# Shaping a nanobody interface against peptidyl-prolyl cis-trans isomerase C

The target was peptidyl-prolyl cis-trans isomerase C, an enzyme that speeds the isomerization of peptide bonds preceding proline.

Target sequence, possibly a single domain: MARASARHILVKTREEAEKLKQRLEKGEDFAVLAKKYSLCPSKKQGGDLGEFGPGQMVKAFDDVVFKKALLTIHGPVKTRFGFHLIQTLYRS

Starting nanobody (VHH): QVQLVESGGGLVQAGDSLRLSCAASGRTSSIAAVAWFRQAPGKEREFVAAITWVAELAYYADSVRGRFTISKDNAKNTVNLRMNSLKSEDTAIYYCAATVRRLSDGIGEESYYDYWGQGTQVTVSS

A model of the two together, with the target as the first chain:
């Protein structure tokens, strides 16, 4: 079965997510921004979700992690929880 | 195979708080979500809250939003339901349930959950 590791930042609005994406692209630390701004409990681990399999995330998130380029910051991705910035760290 | 054991039920007064726990064991790495359902006397069992296993993101029924908080303790594989501002309408048997199926819009449906605890009674007196 496929496995992946990812980290993410969850915020309430698209505008917040786009501003954070720009800051990440300018070299700000992902873990620092996650700890400051993310609405997800994973903020305590810098946004790190650890390793998981297909179907353990909602579909829109799952599709990024298992289908899109590694290490690139993807998003904003809308889910019922808000807007996610997602970075897949590895996939097997 | 996932096993679930609820604890923490009891008799409390309206306005009080209570914390329910659901200890999961077995193949817990396959869990996609854990939920609480409740059944009041004379009523159908209804969804209360759910948490996604990996991201720990929460879903709530409208009737409990703002009063109840669902959370996960990863060290103990335990899902907790903190119930504040309890009302007599919250009196019910509370059931913990788990699914290993893909996360879906059906997270609030009983049929989505294949593994169930035996339930714990919560009674709220006025």

Numbering is sequential along each chain, with no antibody scheme. The site combined the target's G55–V58 loop, a hydrophobic surface including C40, F52 and F81, and the charged R80 and D62. All three nanobody CDRs reached it.

Binding effects here, like the structures, were computed rather than measured. Each step started from the reference, the best design up to that point.

## 1. L103->K

The first substitution put lysine in place of CDR3's L103, which lay against target Q56, M57 and V58 and shared a backbone hydrogen bond with G55. The modelled interface deteriorated sharply, and no reliable binding pose emerged. A charge was probably costly to bury beside methionine and valine. The starting design remained the reference.

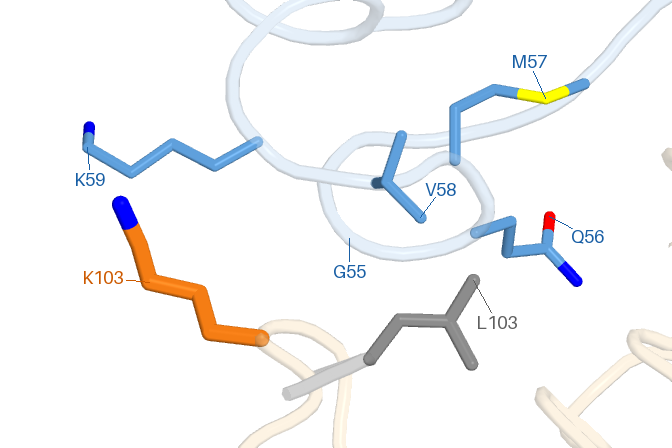
L103->K overlaid on the earlier pose beside target G55–K59, with the old side chain gray, the new one orange and target residues blue. In every panel, a dashed line is a polar contact in that particular model; only those that persist from model to model count as bonds in the text.

## 2. L57->F and L103->I

This step enlarged CDR2's L57, which touched target C40 and F81, and swapped L103, on the target's G55–V58 loop, for its isomer. Again the modelled interface deteriorated greatly. With the nanobody's placement uncertain, there were no contacts to interpret. Either the ring's bulk or isoleucine's branching near the backbone could have spoiled the fit.

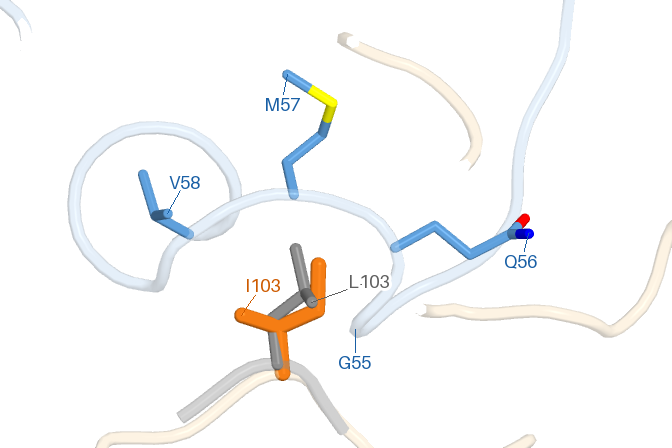
L103->I beside target G55, Q56, M57 and V58.

## 3. S30->R and I31->F

Two CDR1 residues grew larger: S30, which only grazed target Q56, and I31, which made a backbone hydrogen bond to it. The modelled interface improved, and both substitutions entered the reference. R30 now reached target M1, while F31 kept the bond to Q56. Arginine's longer reach was a plausible contributor, though the paired change could not establish that.

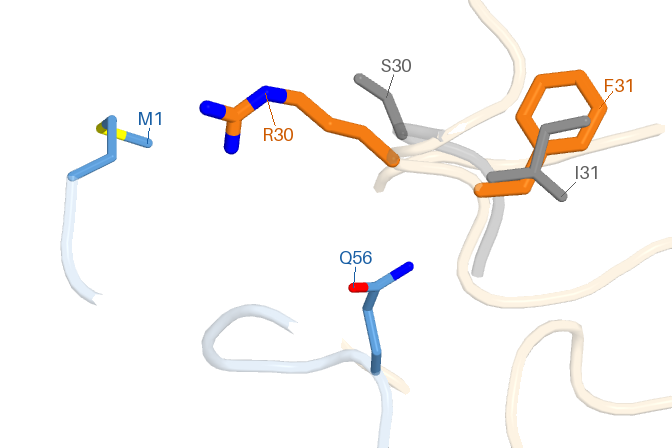
S30->R and I31->F with target M1 and Q56.

## 4. A55->M

In CDR2, methionine replaced A55, whose only partner was target M57. The modelled interface was essentially unchanged, so alanine stayed. M55 extended to target H8, L49, F61 and H84 while retaining M57. The cost of ordering a flexible side chain may have cancelled the benefit of extra packing.

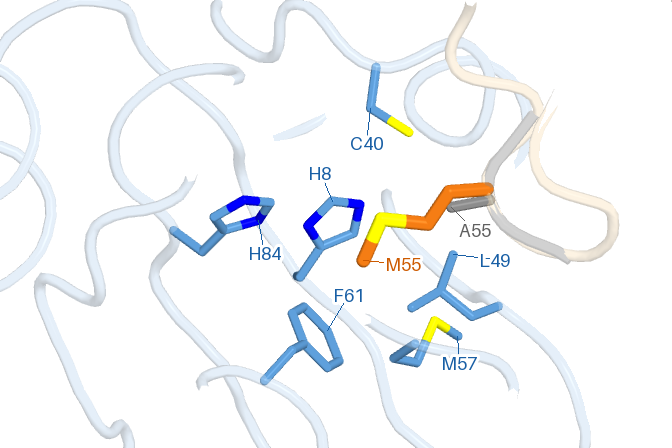
A55->M among target H8, C40, L49, M57, F61 and H84.

## 5. S29->R and A55->W

Binder S29, with its backbone hydrogen bond to target Q56, became arginine, and A55, against target M57, became tryptophan. The modelled interface deteriorated, and the pair was dropped.

R29 preserved the bond but sat near the target's R3, another positive charge. W55 contacted target L49, M57, V58, F61, F81 and H84, and binder V54 picked up L49. Charge repulsion or crowding by the indole may have outweighed the added contact.

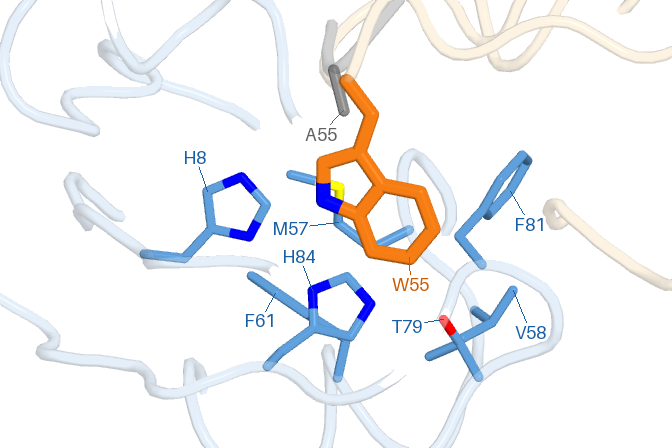
A55->W among target H8, M57, V58, F61, T79, F81 and H84.

## 6. L103->A

Here binder L103, resting on target Q56, M57 and V58, was trimmed to alanine. A large deterioration of the modelled interface followed, and the reference stood.

A103 held the backbone bond to target G55 and still touched M57 and V58, but lost Q56. Elsewhere, binder A55 left target M57 and binder Y59 left F81, while binder T52 met F81 and D105 gained a backbone hydrogen bond to target R80. These scattered changes suggested that the nanobody had settled into a less favorable position.

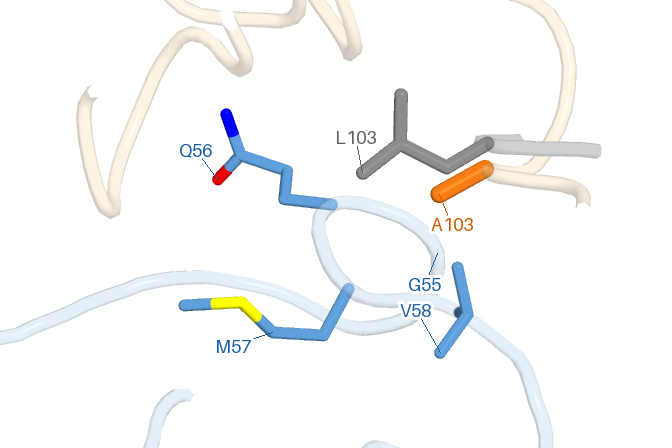
L103->A against target G55, Q56, M57 and V58.

## 7. F31->D

Aspartate replaced binder F31, whose contact was a backbone hydrogen bond to target Q56. The modelled interface deteriorated severely, leaving no trustworthy pose, and F31 was retained. The contacts did not explain this, although a short, charged side chain might have altered the conformation of CDR1.

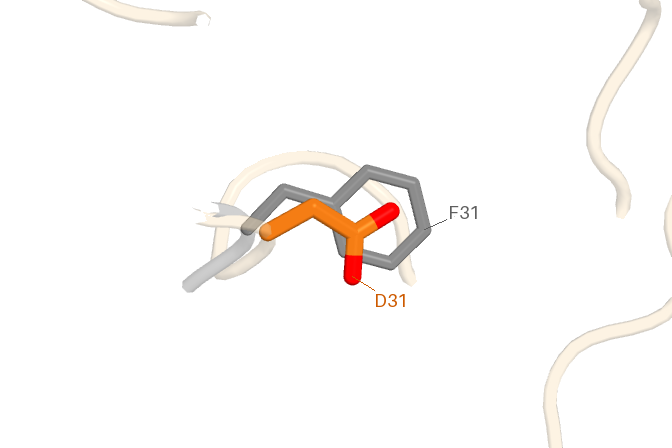
F31->D overlaid on the earlier pose, with no target residue near enough to draw.

## 8. F31->Y and R102->E

This step added a hydroxyl to binder F31, bonded to target Q56, and reversed the charge of CDR3's R102, which touched target G55 and formed a salt bridge with D62. The pair caused a steep deterioration of the modelled interface and was discarded. No dependable pose was found. Glutamate facing the acidic D62 was the natural suspect, but the tyrosine could not be cleared.

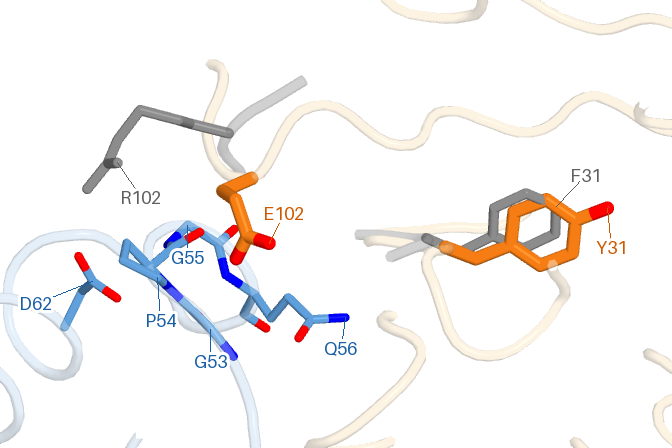
R102->E and F31->Y overlaid on the earlier pose, with target G53–Q56 and D62.

## 9. Y59->V

CDR2's Y59, lying against target R80 and F81, was shortened to valine. The modelled interface improved, and V59 joined the reference. It kept both partners, suggesting that a compact hydrophobic group fitted this spot more easily than a large phenolic ring.

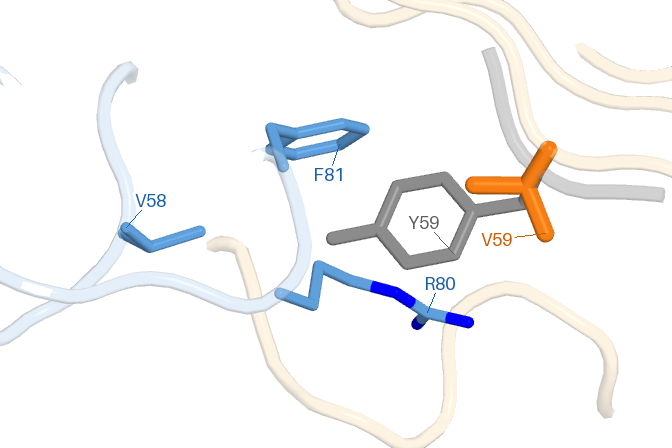
Y59->V with target V58, R80 and F81.

## 10. V54->Y and A55->V

Adjacent CDR2 residues were enlarged: V54, which contacted target F52, Q56 and M57, and A55, which had touched M57. The modelled interface deteriorated drastically, and neither was kept. The complex could not be placed with confidence. Overfilling this hydrophobic patch seemed likely, through either substitution or both.

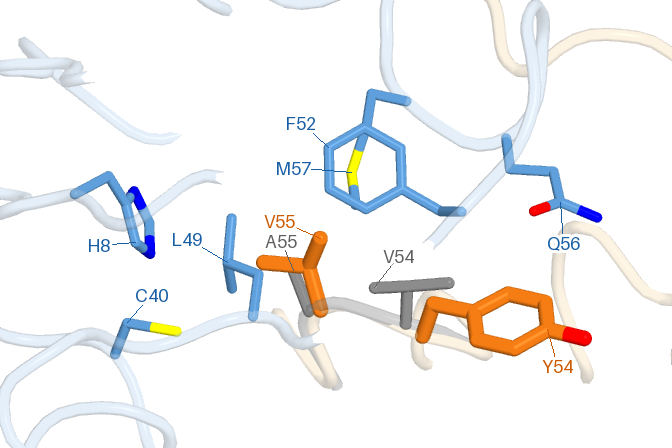
V54->Y and A55->V with target H8, C40, L49, F52, Q56 and M57.

## 11. L103->A and G106->D

Alanine again replaced binder L103 on the target's G55–V58 loop, now alongside aspartate at CDR3's G106, which had no persistent target contact. The modelled interface improved, and both were carried forward.

A103 kept the backbone bond to target G55 and the packing with M57 and V58. D106 found no lasting partner, and binder R102 lost its contact with G55, so the contacts offered no explanation for the gain. Compared with step 6, the binder now had both V59 and D106, and either might have changed how alanine was accommodated.

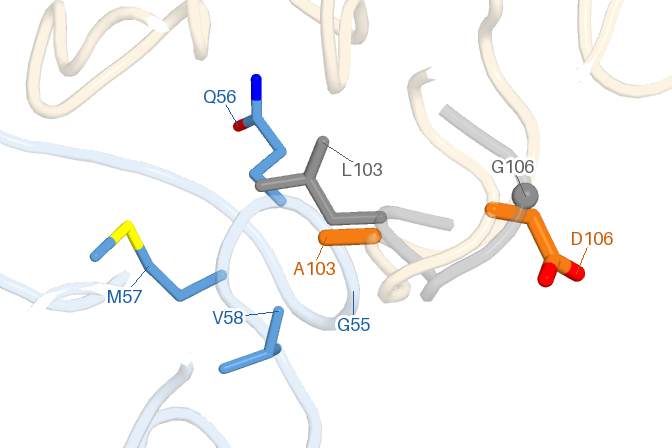
L103->A and G106->D with target G55, Q56, M57 and V58.

## 12. T52->K

By now CDR2's T52 rested against target F81. With lysine there, the modelled interface deteriorated heavily and yielded no credible pose, so threonine stayed. A long, charged side chain was probably hard to house against that aromatic ring.

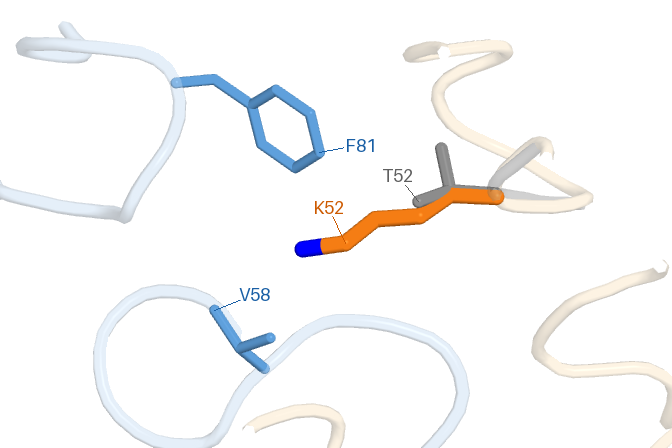
T52->K overlaid on the earlier pose near target V58 and F81.

## 13. F31->A

This substitution removed the ring from binder F31, which still made its backbone bond to target Q56. The modelled interface held about level, and the reference kept phenylalanine. A31 made the same bond, implying that the ring was dispensable in this background. Aspartate's effect in step 7 therefore more likely reflected its own chemistry than lost bulk.

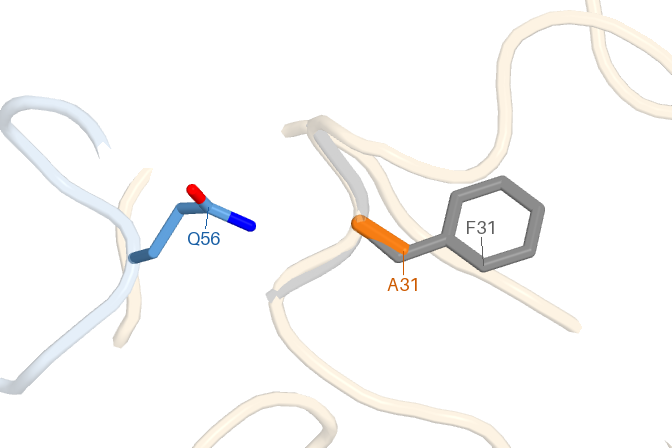
F31->A beside target Q56.

## 14. V54->T

Binder V54, now nestled among target L49, F52, Q56 and M57, became threonine. The modelled interface deteriorated, and valine was retained. T54 touched only F52 and M57. Because threonine nearly matches valine in shape, the likely problem was a hydroxyl replacing a methyl in mostly nonpolar surroundings.

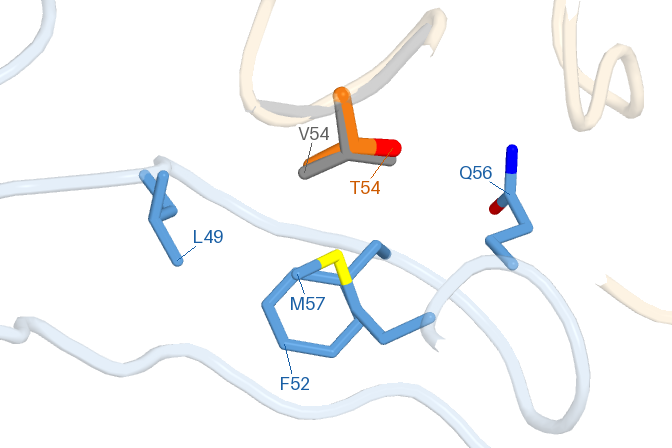
V54->T among target L49, F52, Q56 and M57.

## 15. R30->S and A103->Y

Binder R30, against target M1, reverted to serine, while A103, on the target's G55–V58 loop, became tyrosine. The result was a deterioration of the modelled interface, leaving the reference unchanged.

S30 lost M1 and merely brushed target Q56. Y103 had the same partners as alanine, and binder R102 regained target G55. Losing M1 fitted the reading of step 3, but tyrosine's bulk could also have been responsible.

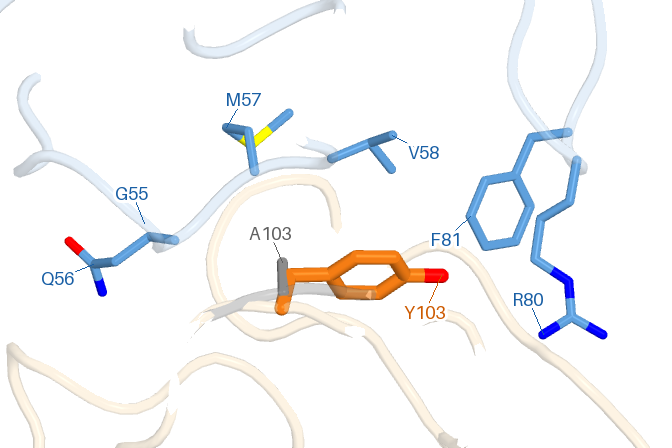
A103->Y with target G55–V58, R80 and F81.

## 16. V59->Y

Tyrosine was restored in place of binder V59, which contacted target R80 and F81. The modelled interface deteriorated sharply, and valine stayed. Y59 touched and hydrogen-bonded to R80, which binder D105 also reached, but the contact from position 59 to F81 was gone.

Step 6 had likewise combined Y59 with A103 and lost that contact. The parallel suggested that alanine at 103 depended on valine at 59, and that D106 could not compensate.

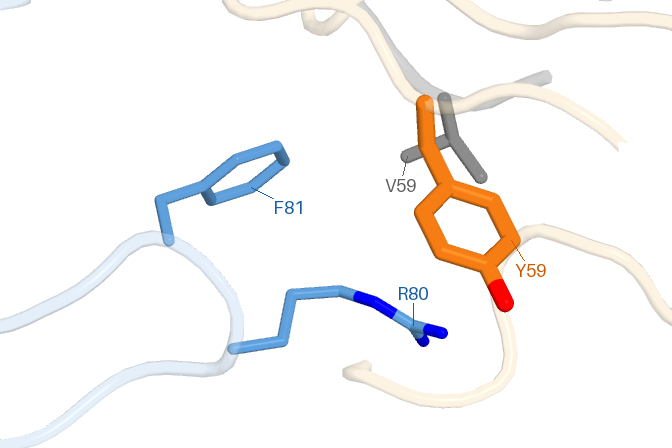
V59->Y beside target R80 and F81.

## 17. A32->P

Proline replaced CDR1's A32, which made only glancing contact with target G55 and Q56. The modelled interface deteriorated, and the substitution was set aside. P32 pressed against Q56 and binder D105 against target R80, but binder S29 and F31 both lost their backbone hydrogen bonds to Q56. Proline's constrained backbone probably pulled the loop out of bonding geometry.

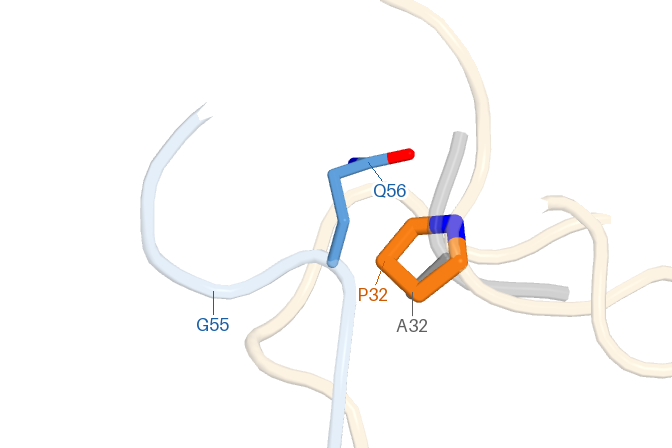
A32->P beside target G55 and Q56.

## The final design and what the target wants

The best design came from step 11 and carried S30->R, I31->F, Y59->V, L103->A and G106->D. Its modelled interface was confidently predicted and greatly improved over the start.

Final sequence: QVQLVESGGGLVQAGDSLRLSCAASGRTSRFAAVAWFRQAPGKEREFVAAITWVAELAVYADSVRGRFTISKDNAKNTVNLRMNSLKSEDTAIYYCAATVRRASDDIGEESYYDYWGQGTQVTVSS

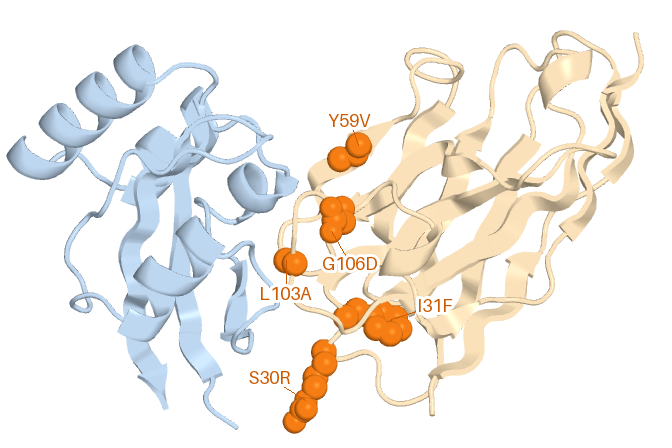
The final complex, with the target pale blue, the nanobody pale orange and side chains differing from the start as orange spheres.

The predictions favored compact, uncharged CDR2 side chains on the target's hydrophobic surface: binder V54 against L49, F52 and M57, binder L57 against L10, C40 and F81, and binder T52 and V59 against F81. Valine beat threonine at 54 and tyrosine at 59, while extra packing from position 55 brought no net gain.

They also favored preserving the backbone hydrogen bonds from binder 29 and 31 to target Q56, and from binder 103 to target G55. Position 31 accepted phenylalanine or alanine, whereas alanine at 103 succeeded only alongside V59 and D106. The best model placed binder R30 on target M1 and paired binder R102 with target D62, although neither arginine was tested alone.

The predictions argued against lysine at binder 52 or 103, aspartate at 31 and proline at 32. Extra bulk at 54 or 57, a positive charge near target R3 and a negative one near D62 were also suspect, on the weaker evidence of paired substitutions.